Client: The target is a DUF6894 domain-containing protein from Hyphomicrobiales, possibly just one domain of it. The site spans helix, strand and loop, mixing acidic and hydrophobic side chains.

Target sequence: MPRFYFNLVTGSGVVVDPEGTELATLDEARSEAIFDARTLMSEAVLRGRDISDQQIHICDDAGTLLAIVGFGDAIRRCE

Starting antibody Fv: VH: QVQLVQSGAEVKKPGASVKVSCKAFGYTFTDSYIHWVRQAPGQGLEWVGWIDPEDGDTRYAQKFQGRVTMTRDTSISTAYMELSRLRSDDTAVYYCARRGVLRGRALGSWGQGTMVTVSS VL: DIQMTQSPSSVSASVGDRVTIACQASQYIDAYLNWYQQRPGKAPQLLIYAARFLHSGVPSRFSGSGSGTDFTLTINSLQPEDFATYYCQQYYSDSWTFGGGTKLEIK

The predicted pose of the binder on its target:
Amino acid sequence: MPRFYFNLVTGSGVVVDPEGTELATLDEARSEAIFDARTLMSEAVLRGRDISDQQIHICDDAGTLLAIVGFGDAIRRCE
Amino acid sequence: QVQLVQSGAEVKKPGASVKVSCKAFGYTFTDSYIHWVRQAPGQGLEWVGWIDPEDGDTRYAQKFQGRVTMTRDTSISTAYMELSRLRSDDTAVYYCARRGVLRGRALGSWGQGTMVTVSS
Amino acid sequence: DIQMTQSPSSVSASVGDRVTIACQASQYIDAYLNWYQQRPGKAPQLLIYAARFLHSGVPSRFSGSGSGTDFTLTINSLQPEDFATYYCQQYYSDSWTFGGGTKLEIK
Repeated sequence: MPRFYFNLVTGSGVVVDPEGTELATLDEARSEAIFDARTLMSEAVLRGRDISDQQIHICDDAGTLLAIVGFGDAIRRCE
Repeated sequence: QVQLVQSGAEVKKPGASVKVSCKAFGYTFTDSYIHWVRQAPGQGLEWVGWIDPEDGDTRYAQKFQGRVTMTRDTSISTAYMELSRLRSDDTAVYYCARRGVLRGRALGSWGQGTMVTVSS
Repeated sequence: DIQMTQSPSSVSASVGDRVTIACQASQYIDAYLNWYQQRPGKAPQLLIYAARFLHSGVPSRFSGSGSGTDFTLTINSLQPEDFATYYCQQYYSDSWTFGGGTKLEIK
């Protein structure tokens, strides 16, 4: 199975995923990144912080960027 | 490859203190929390607390408040857990574990454990 | 603290069997639940995170399900290397707690 790396891009830099995760498809990787973004935002909100400008960059083991999941795009804003 | 290497076994008398070290390899040490979990012989897992190596912030389980201190030295990528006023029921294997930045706040990498024996 | 209750406390099963282990939280924890496997004499290892996602390298015969208060770990087609103790762990609160463990014995 392909291995995907989930790097967290913040305003101050990049937190590199040193291990990666074996998943069958990029769609599964996107789903996991969405869950991770929501988890991190939930933790940040409890600390009084808005991190919705952060992103998860999904890469292959050669470092090729395959997808970007923006934190703000992982949630649905209410009207 | 992520690896956590802990200090060797300790034998202590009641009332003493113990300090266990956990050296990290294969990732940027300040990017991930280090958790400490203990396991008494034949018993289950018990969470002790965590440290954020970036700023030294900590959280301890209520049972250990006032007796545990977690520190780190970022220059050598090492976390420490010190437990004071030891008693016989503190006899356990003490594990450090890395909480990944992502992946459900799970403990994906564990040290080999440090046996701490408290006996008269 | 949120109490995590595992059942059964132990189970004996044969290679090839399907085994289900239950974990119940004393209050709502959404899907903020992890499963760990601990083989005799070894450190625990992450098995499943966020109630349902397999950690890297975990065989597909393992699966997790549940949300709210009731969770299950299922092992399809049990293998000899699955002899271990399994722990659930909640991270809904800042005070993490583990279940008491389920010891799986294979004959």

Consultant: Every complex here is a computed model, so structures and outcomes are predictions, not measurements. Numbering runs sequentially along each chain. I mark antibody residues as heavy-chain or light-chain; the rest are the target's.

Client: Round one combines heavy-chain R99G and S109H with light-chain Y49F. The originals, respectively, form a salt bridge with target Glu43 and hydrogen bonds with Glu19 and Glu32. What happens?

Consultant: Predicted affinity is lower, with no reliable binding pose, so the start stands. Losing polar partners for three acidic residues may be the cost.

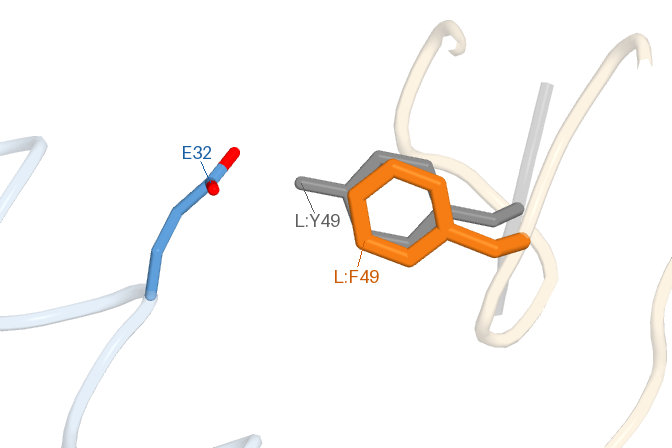
Light-chain Y49F beside target Glu32, with the old side chain gray, the new orange and target residues blue. Each close-up shows one of several predicted models, with close polar atoms joined by dashes; a bond that most other predictions lack is treated as absent in the text.

Client: What about heavy-chain R99M, at that Glu43 salt bridge, with light-chain S93Y, where serine has no stable contact?

Consultant: A predicted gain makes this the best design so far. Methionine makes no lasting contact, but tyrosine meets Leu46 and heavy-chain Arg105 now reaches Leu40. Added packing probably helps, and the lost bridge seems dispensable.

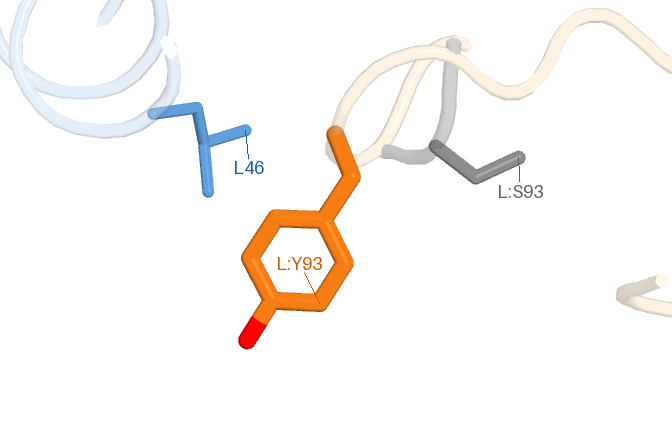
Light-chain S93Y near target Leu46, with the old binder overlaid on the new pose.

Client: Building on that, what of heavy-chain V101I and light-chain Y92S? The valine touches target Val15; the tyrosine has no steady partner.

Consultant: Predicted affinity is about unchanged, so neither is kept. Isoleucine touches the same Val15, and a new hydrogen bond from heavy-chain Arg103 to Thr21 brings no evident benefit.

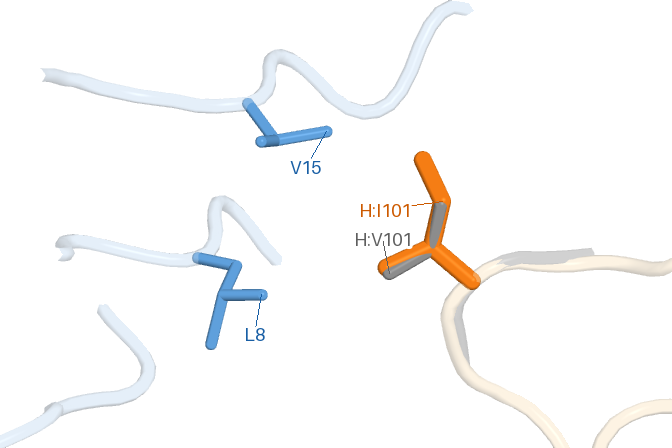
Heavy-chain V101I with target Leu8 and Val15.

Client: And heavy-chain R103G with G104D? Both backbones hydrogen-bond to target Asp36, while the arginine also pairs with Asp17 and touches Thr21.

Consultant: The predicted loss is large, and no convincing complex forms. Removing a positive charge and adding a negative one likely suits this acidic patch poorly.

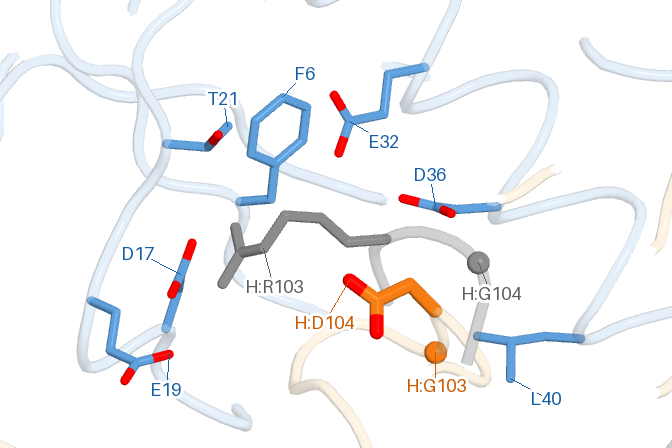
Heavy-chain R103G and G104D overlaid on the earlier pose, near target Asp17, Thr21 and Asp36.

Client: How do heavy-chain V101I and L102H fare with light-chain F53M? Valine contacts target Val15, leucine contacts Phe6, Asp36 and Ile56, and phenylalanine contacts Glu32.

Consultant: Predicted affinity is higher, and all three carry forward. Isoleucine reaches Leu8 and Leu40, histidine stays against Phe6 and hydrogen-bonds to Asp36, and methionine only grazes Leu23 and Glu32. The loop's two backbone bonds to Asp36 go, but heavy-chain Arg103 gains a Glu19 salt bridge and hydrogen bonds to Gly20 and Thr21. The loop apparently settles into a better fit, though no single change can take credit.

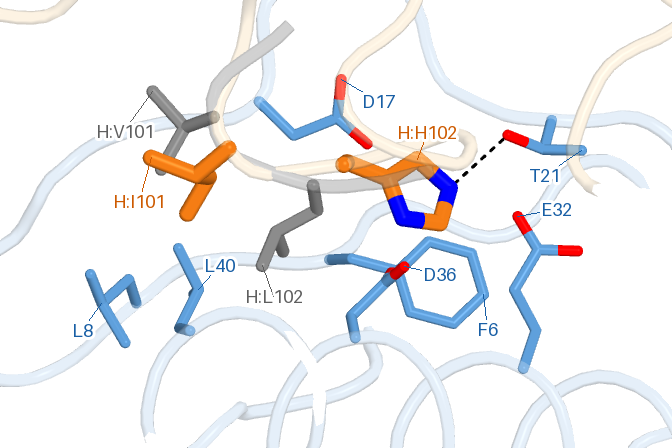
Heavy-chain L102H and V101I among target Phe6, Leu8, Asp36 and Leu40.

Client: What about heavy-chain Y27R and light-chain Y32T? The first tyrosine rests on target Pro18, the second on Phe35 and Thr39.

Consultant: This is expected to be a much weaker binder, and its placement is uncertain. Both broad rings may supply packing that the replacements cannot.

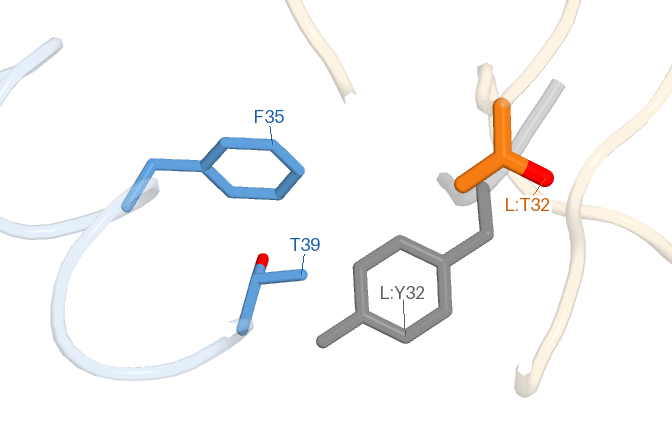
Light-chain Y32T beside target Phe35 and Thr39.

Client: Next are heavy-chain D31Y and R105K. The aspartate touches target Val15; the arginine lies against Thr39 and Leu40 and bridges to Glu43.

Consultant: Predicted affinity is far lower, without a dependable pose. Lysine preserves the charge, so arginine's shape may matter, or the bulky tyrosine may not fit.

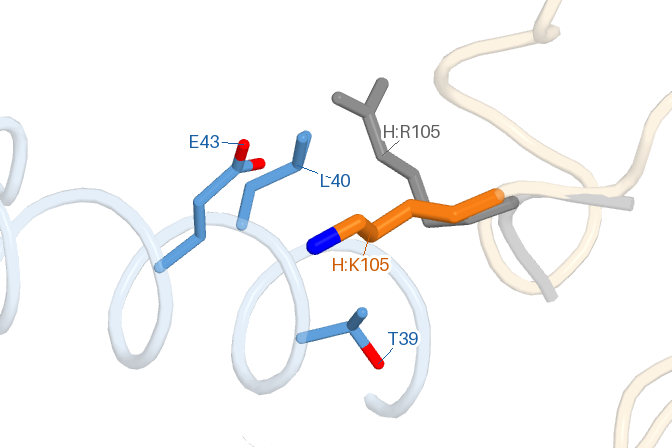
Heavy-chain R105K with target Thr39, Leu40 and Glu43.

Client: And heavy-chain D31T, at the same Val15 contact, with H102D, where histidine engages target Phe6 and Asp36?

Consultant: That brings a large predicted loss and no trustworthy pose. Repulsion between the new aspartate and Asp36 is a plausible cause.

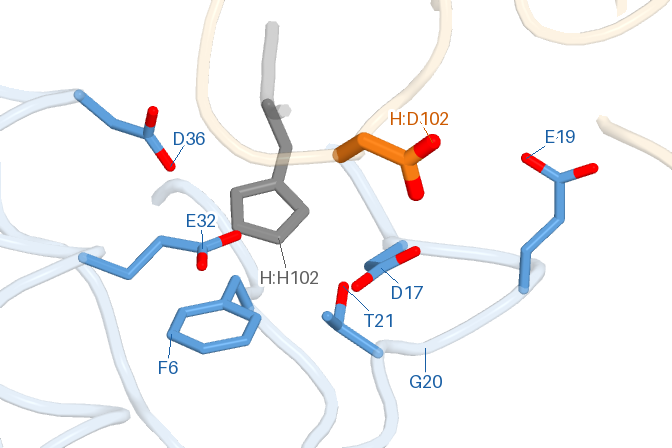
Heavy-chain H102D overlaid on the earlier pose, near target Phe6, Asp17 and Asp36.

Client: Round nine has heavy-chain I101L and R105Y with light-chain Y93H. Isoleucine touches target Leu8 and Leu40, arginine holds Thr39, Leu40 and Glu43, and tyrosine meets Leu46.

Consultant: Predicted affinity is much lower, and the new contacts are unresolved. Tyrosine cannot reproduce the Glu43 salt bridge, which may contribute.

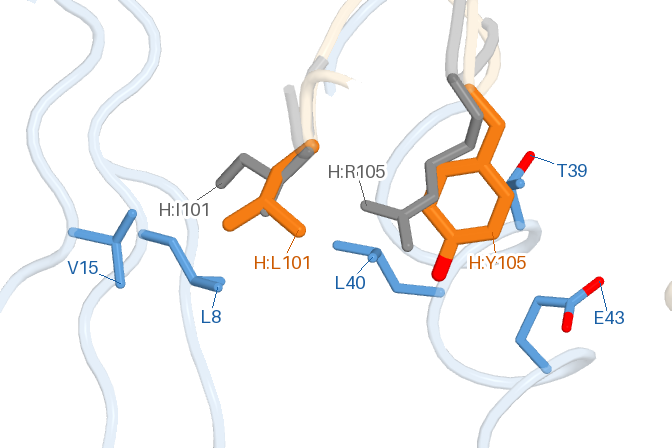
Heavy-chain R105Y and I101L near target Leu8, Leu40 and Glu43.

Client: What about light-chain Y92S and W96S? Neither original ring contacts the target consistently.

Consultant: This is expected to be a stronger binder and becomes the best design so far. Neither serine makes a steady contact, though light-chain Ser56 now nestles against Glu22. The contacts hardly explain it; the effect may be indirect.

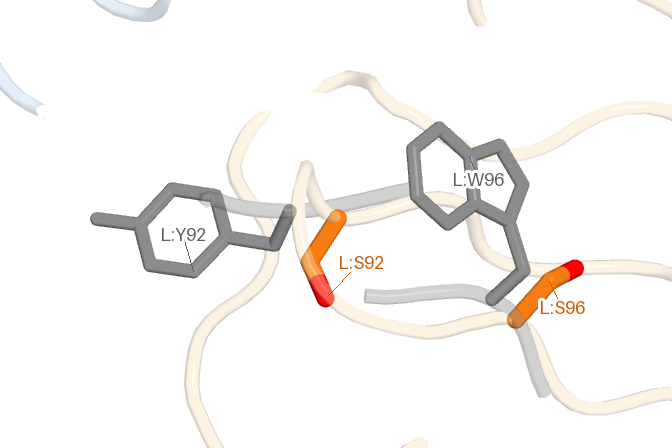
Light-chain W96S and Y92S, with no target residue close enough to draw.

Client: Then heavy-chain R103Y with light-chain Y32L and S56Y? Arginine bonds with target Asp17, Glu19, Gly20 and Thr21, tyrosine engages Phe35 and Thr39, and serine bonds to the Glu22 backbone.

Consultant: It is a predicted loss. Heavy-chain Tyr103 retains Gly20 and Thr21 contacts but neither salt bridge. Light-chain Leu32 packs without the Thr39 hydrogen bond, and light-chain Tyr56 merely brushes Arg3. The missing polar interactions probably matter.

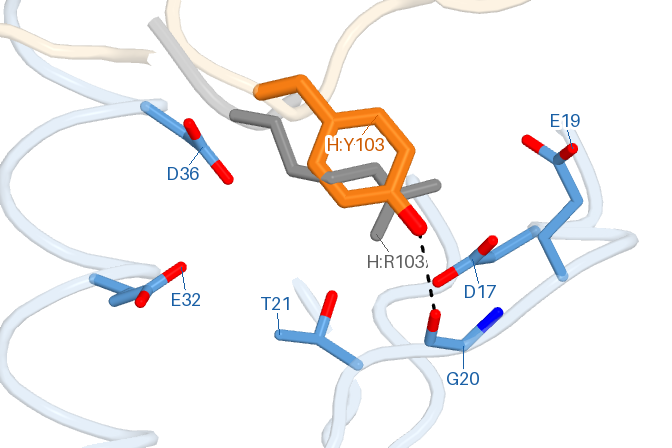
Heavy-chain R103Y beside target Asp17, Glu19, Gly20 and Thr21.

Client: How about heavy-chain D31E, I101L and R105K? Aspartate touches target Val15, isoleucine spans Leu8, Val15 and Leu40, and arginine covers Thr39, Leu40 and Glu43.

Consultant: Predicted affinity is far lower. Glutamate keeps Val15, and lysine keeps Thr39 and the Glu43 bridge, but lysine loses Leu40 and leucine reaches only Val15. This suggests that shape matters even when charge is conserved.

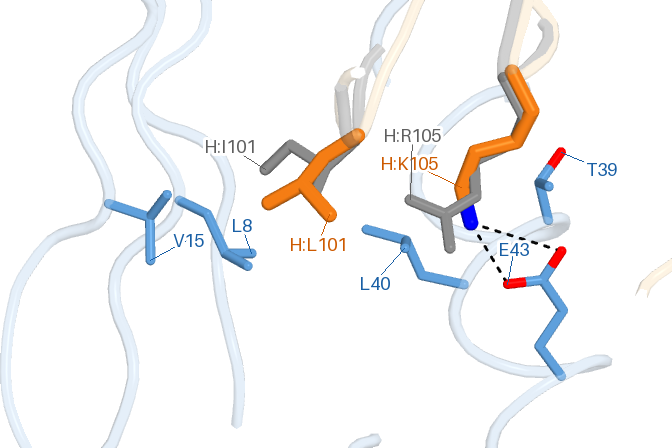
Heavy-chain I101L and R105K with target Leu8, Val15, Leu40 and Glu43.

Client: And heavy-chain Y27I, G104H and R105W? Tyrosine sits on target Pro18, glycine skims Phe35 and Asp36, and arginine has those same helix contacts.

Consultant: A large predicted loss follows, with no settled pose. Bulky rings may crowd the helix, and tryptophan offers Glu43 no charge.

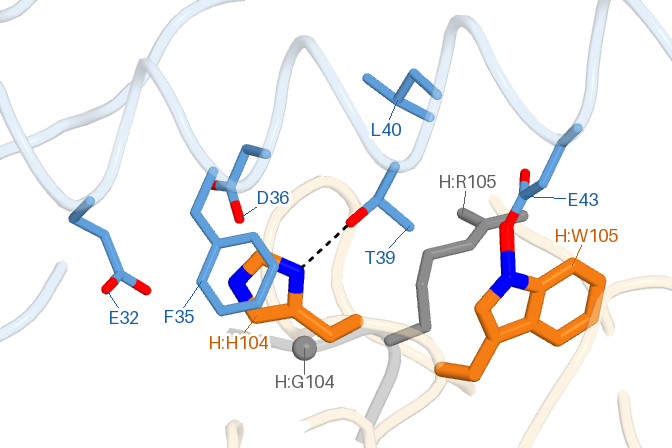
Heavy-chain R105W and G104H near target Phe35, Asp36 and Glu43.

Client: What of heavy-chain I101E and H102I with light-chain Y32L? Isoleucine covers target Leu8, Val15 and Leu40, histidine hydrogen-bonds to Asp36 and the Phe6 backbone, and tyrosine holds Phe35 and Thr39.

Consultant: Expect a much weaker binder. Glutamate retains only Val15, the new isoleucine packs without histidine's hydrogen bonds, and leucine scarcely reaches Thr39. Charge on a hydrophobic patch and lost bonds are both likely costs.

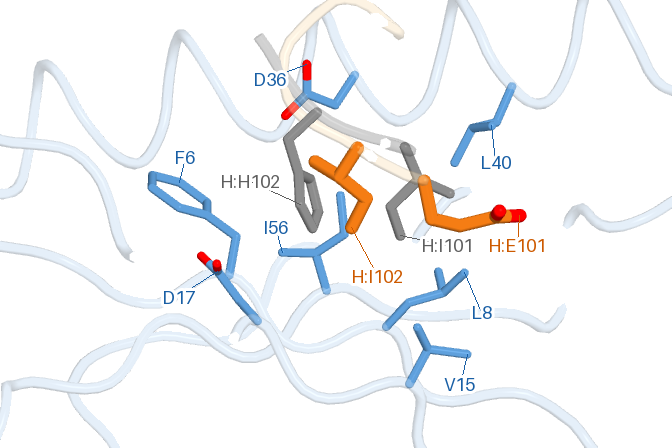
Heavy-chain H102I and I101E among target Phe6, Val15, Asp36 and Leu40.

Client: Round fifteen pairs heavy-chain R105A, at the Glu43 bridge, with light-chain Y32F, where tyrosine touches target Phe35 and hydrogen-bonds to Thr39.

Consultant: Predicted affinity is much lower, and no credible pose emerges. Alanine lacks arginine's reach and charge, and phenylalanine lacks the hydroxyl; either could be responsible.

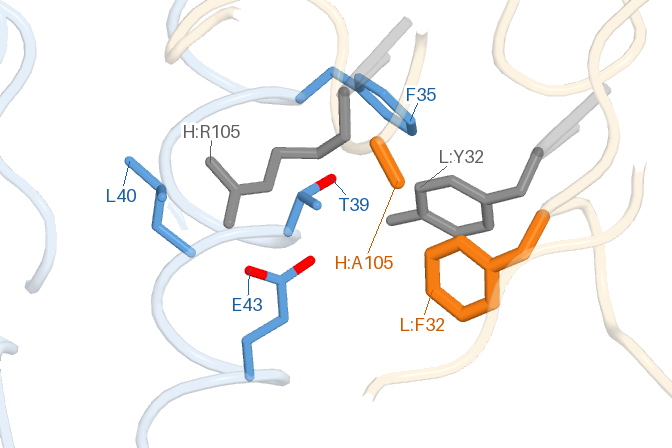
Light-chain Y32F and heavy-chain R105A beside target Phe35, Thr39 and Glu43.

Client: And heavy-chain I101E with R103G? Isoleucine occupies the target's Leu8, Val15 and Leu40 patch; arginine pairs with Asp17 and Glu19.

Consultant: The predicted loss is large, with the pose undetermined. A more negative loop is probably unwelcome on this acidic surface.

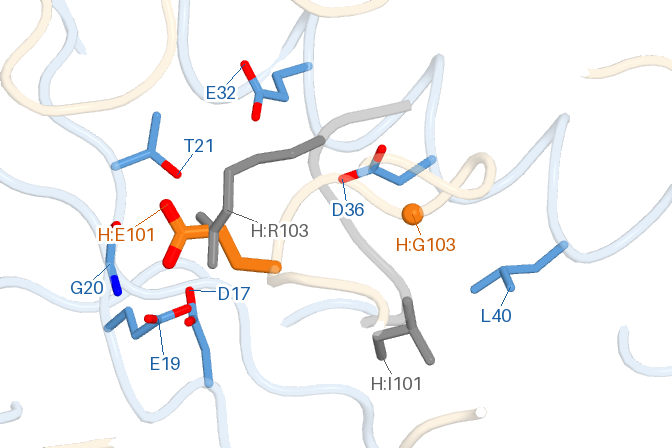
Heavy-chain R103G and I101E overlaid on the earlier pose, near target Asp17, Glu19 and Leu40.

Client: What about heavy-chain G104F and light-chain A50F? Glycine lightly touches target Phe35 and Asp36, and alanine rests on Phe35.

Consultant: Predicted affinity is far lower. Light-chain Phe50 still meets Phe35, but heavy-chain Phe104 finds no stable partner, and heavy-chain Ile101 loses Leu8 and Leu40. The added bulk may displace the loop.

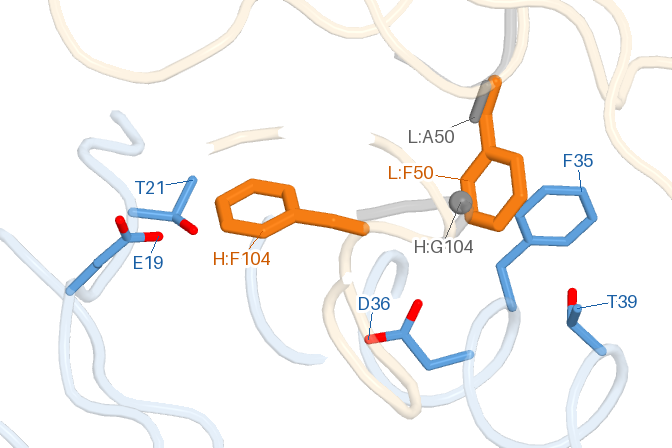
Heavy-chain G104F and light-chain A50F near target Phe35 and Asp36, with the old binder overlaid on the new pose.

Client: Which design is best overall?

Consultant: The one from round ten, with predicted affinity far higher than the start and a confidently modelled interface. It carries heavy-chain R99M, V101I and L102H, plus light-chain F53M, Y92S, S93Y and W96S.

Its sequence: VH: QVQLVQSGAEVKKPGASVKVSCKAFGYTFTDSYIHWVRQAPGQGLEWVGWIDPEDGDTRYAQKFQGRVTMTRDTSISTAYMELSRLRSDDTAVYYCARMGIHRGRALGSWGQGTMVTVSS VL: DIQMTQSPSSVSASVGDRVTIACQASQYIDAYLNWYQQRPGKAPQLLIYAARMLHSGVPSRFSGSGSGTDFTLTINSLQPEDFATYYCQQYSYDSSTFGGGTKLEIK

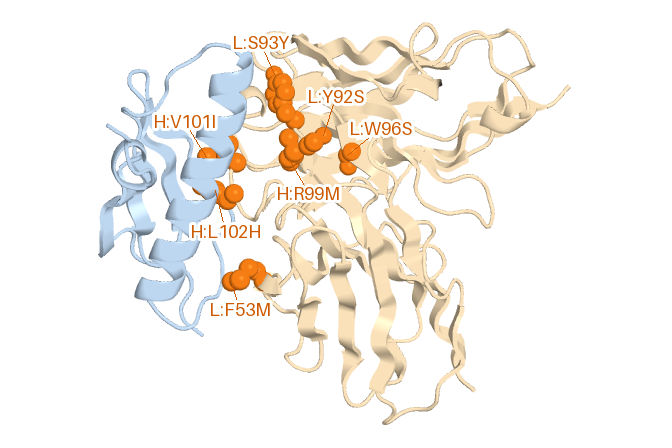
The whole final complex, with the target pale blue, the binder pale orange and side chains that differ from the start as orange spheres.

Client: So what does this target want?

Consultant: The predictions favor a third heavy-chain binding loop that matches both shape and charge. That means heavy-chain Ile101 on hydrophobic Leu8, Val15 and Leu40, heavy-chain His102 hydrogen-bonding to Asp36, heavy-chain Arg103 pairing with Asp17 and Glu19, and heavy-chain Arg105 lying along the helix to Glu43. Around it, they favor aromatic heavy-chain Tyr27 on Pro18 and light-chain Tyr32 on Phe35 and Thr39, with small residues at heavy-chain 104 and light-chain 50.

Because the changes come in groups, each preference is an inference. Together they argue against acidic residues at the loop's tip, bulk at its glycine, and replacing either of those arginines, even with a side chain of the same charge.